The target is a SET domain-containing protein from Cellia.

Target sequence: METCVLIPQEFALAVTGVGARHSSEQTATVWSSVPIPQGRLCYPFQGTVRIDNLAIFTALPDDDIRHRFGLYDEITSVNGRTVRHCNWIRFLRVSETYGPQVNVVCAKVKGEPIYEIVKAIPSHQELVVYYLPEGPEELFFIRMRSQLYRQTMDSILEGKHQPPIPF

Starting minibinder sequence: GEIRRYPGFPADIEVVVLTSGDDRVIIHFRASAETLASEEFSRLAERLIREVARENPDADIVAMYTVQ

Modelled complex:
């Protein structure tokens, strides 16, 4: 399937199931392309459009948490050809617990999903996100990261939010 | 992890092959968006991926693609 992915320049789509099995569906996750410092902010509609031939044909379930945190994933037919337009959130690995594997945290700031790199990531490592609980528990994590979170808020208010991308 | 460059690709395609741990091999392609979408790139990438898989039969092969 032709797949157009909005993805930050410092990330890459990492594809597995390549070269091994005939007709096996591939899997994809999001990895760092370069070292990424702690405190870096990332947004759902950010970055360069990528065009890949991916053997990934499924949509996420309707109840997937990513629908609430900036997921964009549309599969359409254009002239009998199937094309996917999505953002990097579609392939981001989600952890249900905050643990040592987590290197990204996402919270809503004034209704906007903001992804923060919470520890430095060497190049060629998988991103694993933890979604902050909506509501009072969110305040606990905000207090723990107040300086970086304030910088996030200032960046949003300065209009650094990426404009809508036509396909 | 071990880094190995693959200079046999056209000059407009950067290819790096890395080993990560005991059972993972990463093949990282960097090229223009136009090149990554081309049939020629797809043929070259598939050939390299198969060669690396053959050389590393017990490894997970991860292909990464970055526009530059």
């Amino acid at each position: 399937m032709e797949t157009c992915v909005l993805i930050p320049q410092e990330f890459a789509l990492a594809v597995t199931g390549v070269g091994a099995r005939h007709s096996s569906e591939q899997t994809a996750t999001v990895w760092s392309s370069v070292p990424i410092p702690q405190g870096r902010l990332c947004y759902p509609f950010q970055g360069t459009v990528r065009i890949d031939n991916l053997a990934i044909f499924t949509a996420l379930p309707d109840d997937d948490i990513r629908h609430r945190f900036g997921l964009y994933d549309e599969i359409t037919s254009v002239n009998g050809r199937t094309v996917r337009h999505c953002n990097w959130i579609r392939f981001l690995r989600v952890s249900e617990t905050y643990g040592p594997q987590v290197n990204v945290v996402c919270a809503k700031v004034k209704g906007e999903p903001i992804y923060e790199i919470v520890k430095a990531i060497p190049s060629h490592q998988e991103l694993v996100v933890y979604y902050l609980p909506e509501g009072p528990e969110e305040l606990f994590f905000i207090r723990m990261r107040s300086q970086l979170y304030r910088q996030t808020m200032d960046s949003i208010l300065e209009g650094k939010h990426q404009p809508p991308i036509p396909f | 992890g071990e880094i190995r460059r693959y200079p046999g690709f056209p000059a407009d395609i950067e290819v790096v092959v890395l080993t990560s741990g005991d059972d993972r091999v990463i093949i990282h392609f960097r090229a223009s968006a136009e090149t990554l979408a081309s049939e020629e790139f797809s043929r070259l990438a598939e050939r390299l991926i198969r060669e690396v898989a053959r050389e590393n039969p017990d490894a997970d092969i991860v292909a990464m693609y970055t526009v530059q």

All structures described here, and all gains, losses and ties, are computed rather than measured.

## Mutant 1

Met64Lys in the binder is predicted to bind far more weakly than its parent, the starting design. Met64, on the binder's third strand, lies against target Ala14, Trp31 and His124, while the lysine mutant has no reliable docked position. A charged amine is probably costly to bury in this largely nonpolar patch.

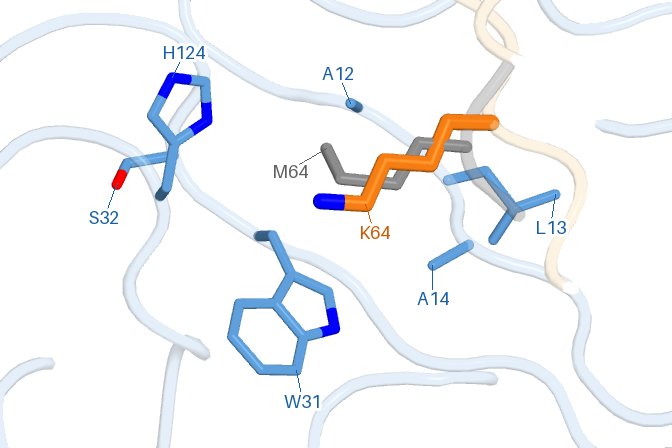
Met64Lys near target Ala14, Trp31 and His124, with the old side chain gray, the new one orange and target residues blue. Only one of the repeated predictions is pictured each time, with dashes for its possible hydrogen bonds; some don't hold up in repeat predictions, and the text doesn't count them.

## Mutant 2

The calculation strongly disfavors Arg24Trp/Leu36Ile/Val62Tyr. In the parent, Arg24 rests on target Trp31, Val62 meets target Ala14, Thr16 and Trp31, and Leu36 grazes target Ile51. The mutant's placement is uncertain. Two new aromatic rings may crowd the same tryptophan, but no replacement can be blamed individually.

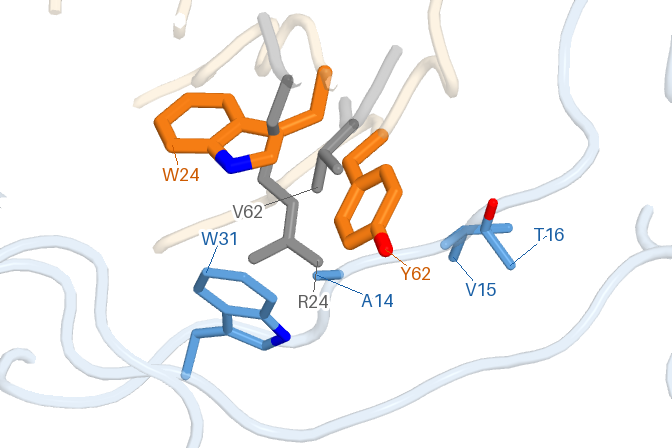
Val62Tyr and Arg24Trp beside target Ala14, Thr16 and Trp31.

## Mutant 3

His28Tyr is far inferior by the score. On the binder's second strand, His28 touches target Ser33 and His124 and hydrogen-bonds to the latter. With tyrosine, no dependable complex emerges, perhaps because the longer ring cannot fit while preserving that bond.

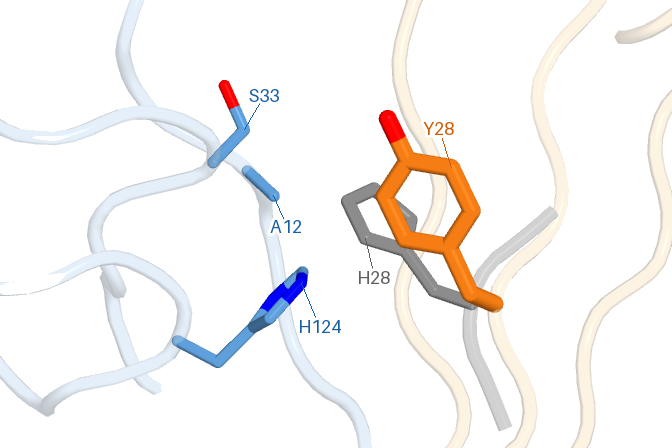
His28Tyr with target Ala12, Ser33 and His124.

## Mutant 4

Thr66Phe is predicted to bind much more weakly. Thr66, on the third strand, only brushes target Gln9, Phe11, Ala12, Ser33 and Arg50, yet phenylalanine leaves the docking unresolved. Those light contacts may mark a confined, partly polar space unsuited to a large hydrophobe.

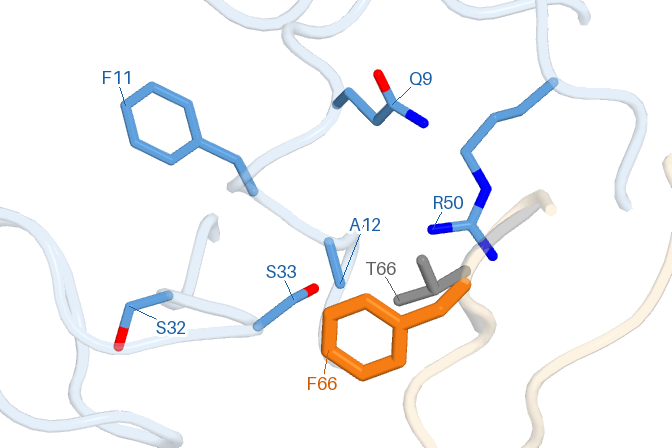
Thr66Phe, laid onto the parent's pose, among target Gln9, Phe11, Ala12, Ser33 and Arg50.

## Mutant 5

Ile49Thr is disfavored by the calculation. Both side chains reach from the binder's second helix to target Val18, but the hydrogen bond from the binder's Tyr65 backbone to target Arg50 disappears. Smaller and more polar, threonine probably covers the valine less well.

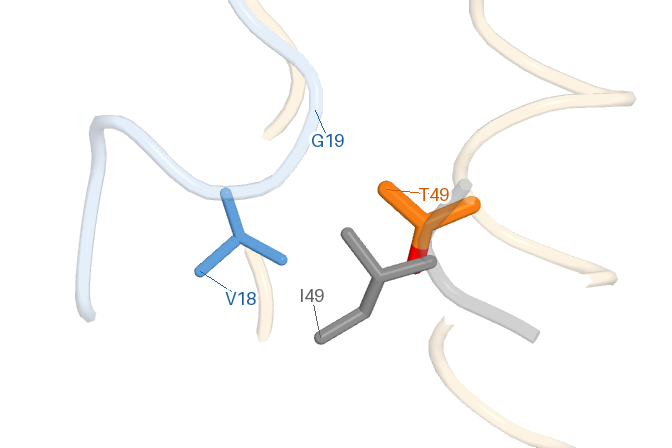
Ile49Thr next to target Val18 and Gly19.

## Mutant 6

Ala37His/Ile49Leu/Ala63Gly falls far below the parent by the score. Originally, Ala37 contacts target Ile51, Ile49 and Ala63 share target Val18, and Ala63 forms a backbone hydrogen bond with target Val15. The mutant cannot be placed with confidence. Glycine might loosen this strand pairing, although the other replacements could matter as much.

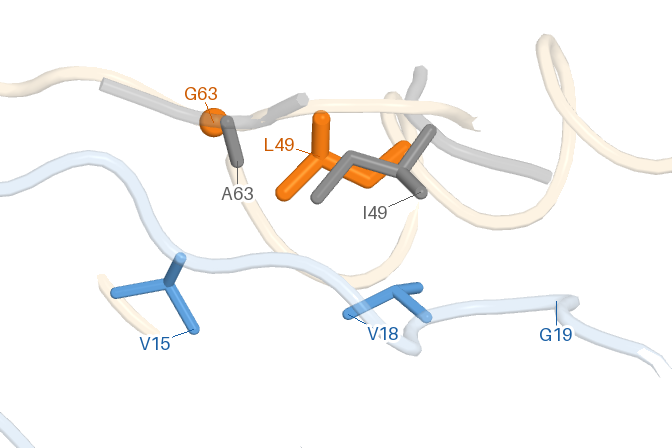
Ala63Gly and Ile49Leu near target Val15 and Val18.

## Mutant 7

Much weaker binding is predicted for Arg30Lys/Ser42Ala/Thr66Leu. The parent's Arg30 hydrogen-bonds to the backbone of target Ser33, and its Ser42 skims target Asn53. No trustworthy arrangement is found for the mutant. Leucine may crowd position 66 as phenylalanine seemed to, or lysine may poorly reproduce arginine's hydrogen bonding.

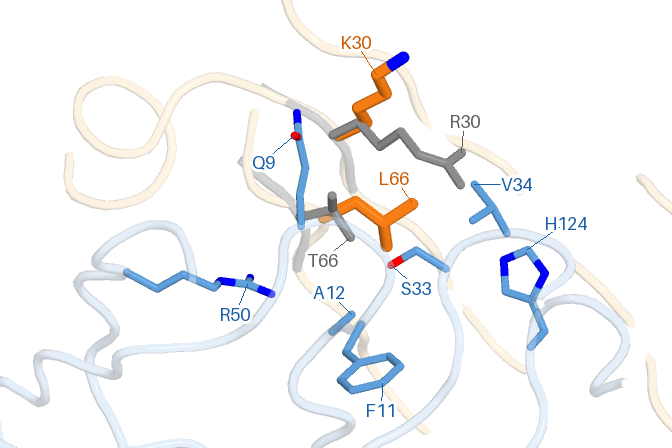
Thr66Leu and Arg30Lys, overlaid on the parent's pose, near target Gln9, Phe11 and Ser33.

## Mutant 8

Ala63Leu is inferior by the score. Leucine retains the backbone bond to target Val15 and the contact with target Val18, but binder Ile49 loses its own contact with Val18. The larger side chain seems to displace a useful neighbor.

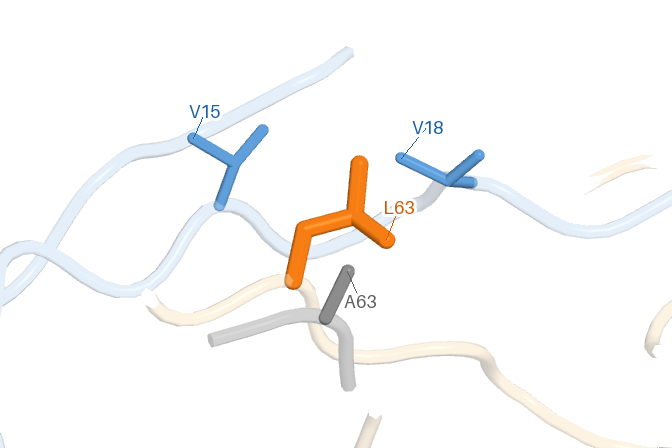
Ala63Leu alongside target Val15 and Val18.

## Mutant 9

Ala53Lys is predicted to bind more weakly. Neither residue at this site on the second helix touches the target consistently, so the contacts do not explain the loss.

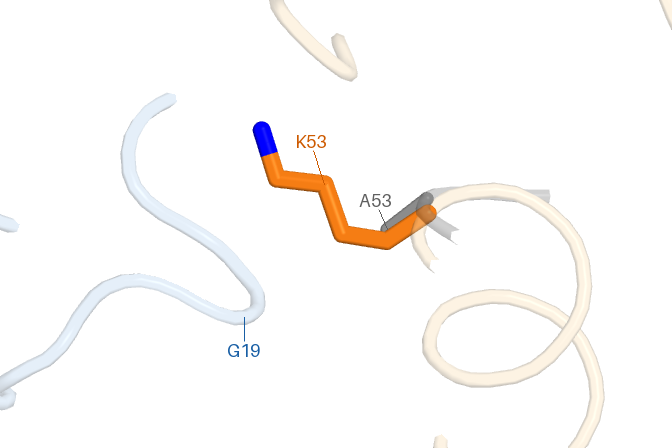
Ala53Lys in the vicinity of target Gly19.

## Mutant 10

Val67Asn is favored by the calculation and becomes the parent. Near the end of the third strand, valine lies against target Thr48 and Arg50. Asparagine instead meets target Val5 and Leu6 and hydrogen-bonds to the backbone of target Ile7, suggesting that its amide provides an anchor that valine cannot.

Binder Ala33, Ala53 and Met64 gain contacts with target Leu6, Gly19 and Ala12, respectively. In exchange, binder Ile26 leaves target Trp31, binder Val62 leaves target Ala14, and the Tyr65 backbone bond to target Arg50 is lost.

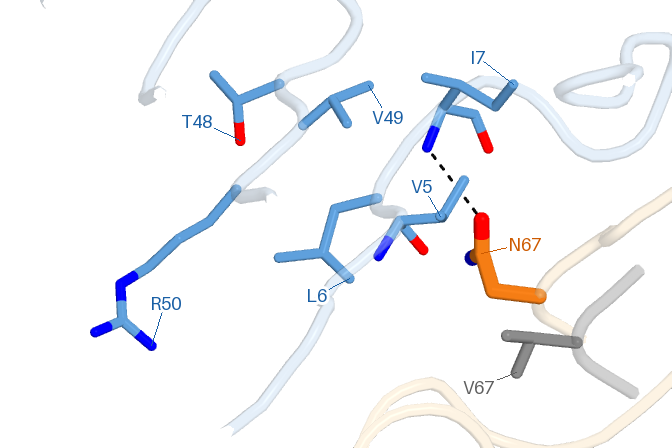
Val67Asn with target Val5, Leu6, Ile7, Thr48 and Arg50.

## Mutant 11

Ile26Leu ties with the parent by the score and is not kept. On the second strand, isoleucine touches target His124, while leucine also reaches target Trp31. Binder Val62 and Ala63 pick up target Ala14 and Val18, and binder Arg30 adds a hydrogen bond to target Ser33. However, binder Arg24 and Val62 both withdraw from Trp31, so the gains and losses may cancel.

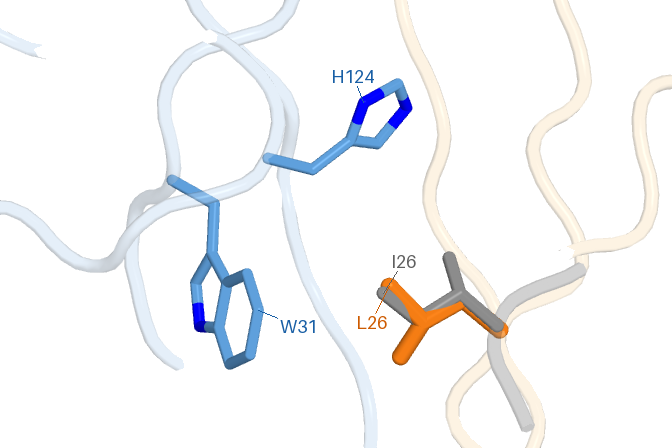
Ile26Leu beside target Trp31 and His124.

## Mutant 12

Ser20Glu/Arg24Leu/Ile26Leu is predicted to bind about as tightly as the parent, which stays in place. Leu26 again reaches target Trp31, but Leu24 gives up arginine's contact with that ring, and binder Val62 trades it for target Ala14. Position 20 has no lasting contact either way. Packing appears to be redistributed without net benefit.

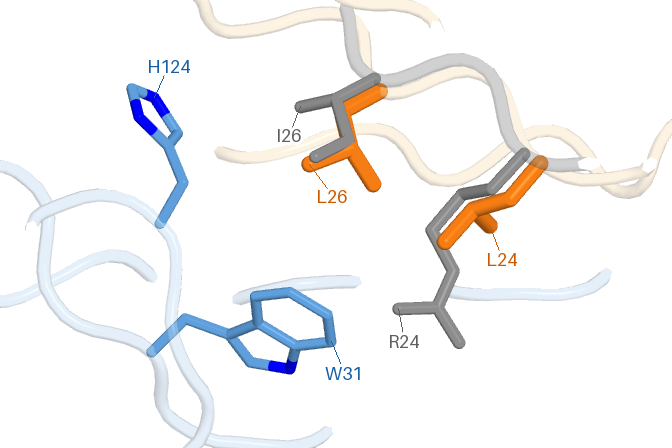
Ile26Leu and Arg24Leu near target Trp31 and His124.

## Mutant 13

Leu18Ala/Ala37Leu/Ala63Val/Tyr65Leu is heavily disfavored by the calculation. In the parent, Leu18 contacts target His124 and Ala37 contacts target Glu2. Ala63 and Tyr65 pair with the backbone of target Val15 and Leu13, and the tyrosine also covers Val15. The mutant has no well-defined binding mode. Shrinking Leu18 and Tyr65 may remove useful packing, but their effects cannot be separated from the rest.

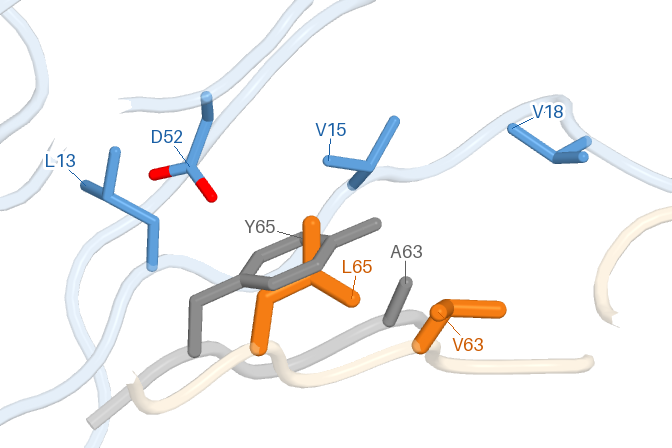
Tyr65Leu and Ala63Val along target Leu13, Val15 and Val18.

## Mutant 14

By the score, Met64Asn is greatly inferior. The parent's methionine spans target Ala12, Ala14, Trp31 and His124, whereas asparagine yields no convincing complex. Together with the lysine result, this suggests that the patch needs nonpolar bulk and rejects even an uncharged polar group.

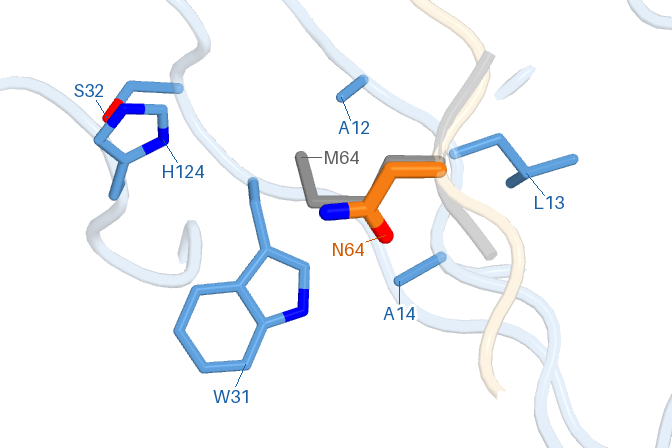
Met64Asn facing target Ala12, Ala14, Trp31 and His124.

## Mutant 15

Ala33Glu/Ala63Trp/Met64Ile is predicted to bind far more weakly, and its position on the target is uncertain. It puts a charge where Ala33 touches target Leu6, a large ring where Ala63 pairs with target Val15, and a branched side chain in methionine's patch. Any could be responsible, so isoleucine alone remains untested.

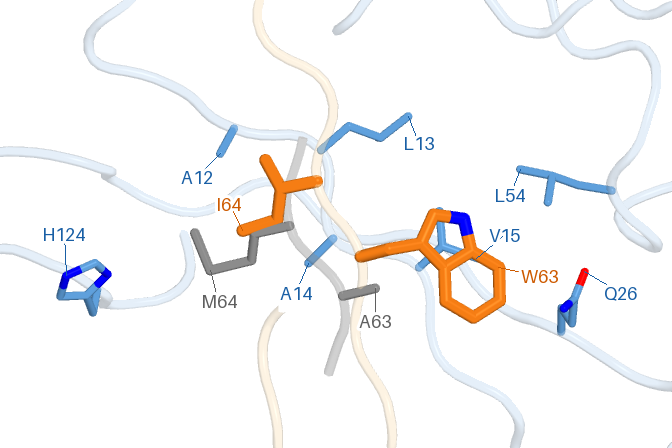
Met64Ile and Ala63Trp near target Ala12, Ala14, Val15 and His124.

## Mutant 16

Val16Glu/Thr19Pro/Ile26Leu/Ala59His is superior by the score and is carried forward as the parent. Leu26 adds target Trp31 to its His124 contact. At sites that previously made no stable contact, Glu16 grazes target His124 and His59 grazes target Arg21, while position 19 still makes none.

The binder also shifts. Its Ser20 meets target Trp31, and its Arg24 forms a salt bridge with target Glu126 while approaching the like charge of target Arg93. Binder His28 and Arg30 lose their hold on target Ser33, and binder Ala33 leaves target Leu6. Since Ile26Leu alone was neutral, the gain probably involves the other replacements or their combination.

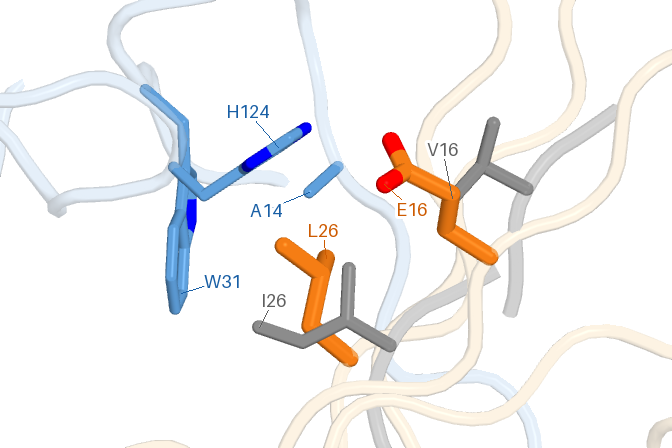
Ile26Leu and Val16Glu with target Ala14, Trp31 and His124.

## Mutant 17

The calculation disfavors Asp58Tyr/His59Ser/Met64Gln by a wide margin. In the parent, the Asp58 backbone hydrogen-bonds to target Arg21, which neighboring His59 lightly touches. The mutant finds no reliable placement. A polar glutamine in methionine's patch fits the earlier losses at position 64, though the loop replacements may contribute.

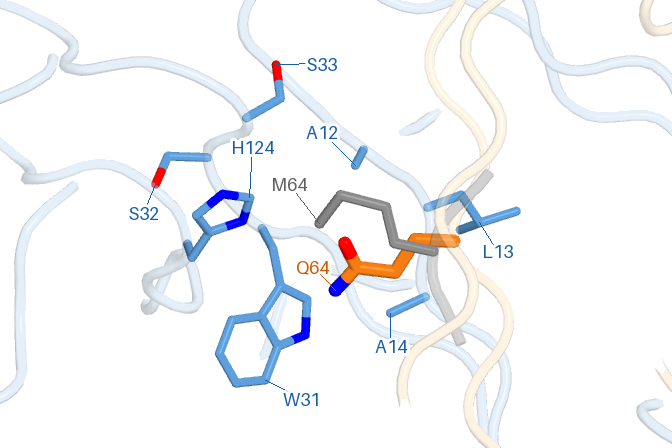
Met64Gln among target Ala12, Ala14, Trp31 and His124.

## Mutant 18

His28Glu/His59Leu/Ile61Leu/Ala63Ser is predicted to bind more weakly. Glu28 preserves the hydrogen bond to target His124, and Ser63 the backbone bond to target Val15. Leu61, like isoleucine, only skims target Val15 through Val18, now extending to Gly19, while Leu59 loses target Arg21.

Binder Asp60 and Met64 gain target Arg21 and Ser33, but binder Ser20 leaves target Trp31, and binder Arg24 loses both its salt bridge and its like-charge neighbor. These mixed changes identify no single cause.

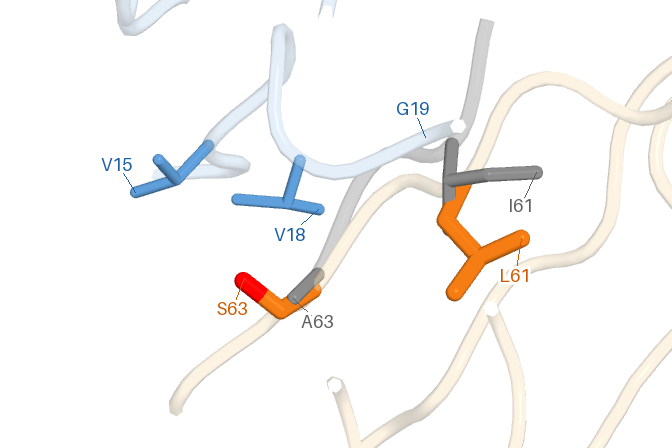
Ile61Leu and Ala63Ser beside target Val15, Val18 and Gly19.

## Mutant 19

Asp12Gln/Arg24Leu/Thr35Ala is favored by the calculation and replaces the parent. Arg24 lay on target Trp31 near target Glu126 and Arg93, whereas Leu24 merely brushes the tryptophan. Positions 12 and 35 make no steady contact before or after.

The binder moves again, so that His28 regains target Ser33 and Arg30 hydrogen-bonds to its backbone and side chain, while binder Ser20 and Val62 leave target Trp31. Relieving repulsion from Arg93 may outweigh losing the salt bridge. However, Arg24Leu is never tested alone, and it belonged to a neutral combination in mutant 12.

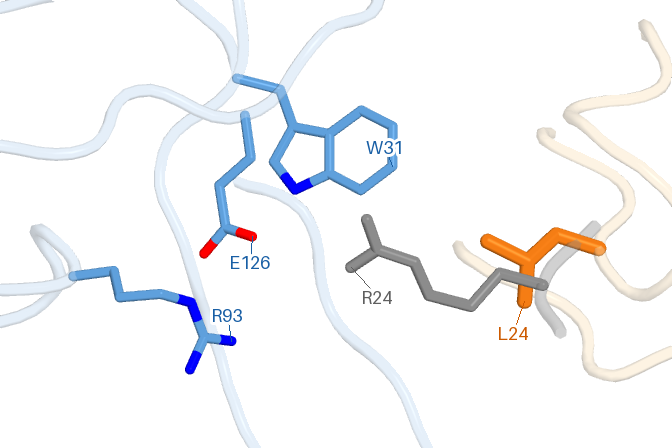
Arg24Leu near target Trp31, Arg93 and Glu126.

## What the predictions favor

The best design overall is mutant 19, which carries Asp12Gln/Val16Glu/Thr19Pro/Arg24Leu/Ile26Leu/Thr35Ala/Ala59His/Val67Asn. It is predicted to bind far more tightly than the start, with a confidently modelled interface.

Final sequence: GEIRRYPGFPAQIEVEVLPSGDDLVLIHFRASAEALASEEFSRLAERLIREVARENPDHDIVAMYTNQ

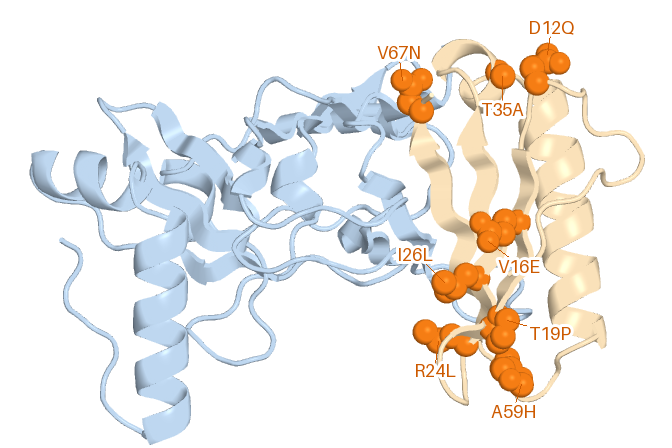
The whole final complex, with the target pale blue, the binder pale orange and side chains that differ from the start as orange spheres.

The predictions favor a binder strand that pairs through Ala63 and Tyr65 with the backbone of target Val15 and Leu13. Beside it, Met64 supplies a long, flexible, nonpolar side chain to target Ala12, Ala14, Trp31 and His124. Binder Leu18, Leu26 and Val62 extend this hydrophobic cover, while binder Ile49, Ile61 and a small Ala63 gather around target Val18.

Polar groups suit the margins. Binder His28 hydrogen-bonds to target His124, Arg30 to target Ser33, and Thr66 to target Ser33 and the Phe11 backbone. Asparagine at binder position 67 is the only replacement favored on its own, although the final model shows it against target Leu6 without the earlier bond to Ile7.

The calculations argue against polar or charged residues at binder position 64, bulky hydrophobes at 63 or 66, tyrosine at 28, threonine at 49 and, for unexplained reasons, lysine at 53.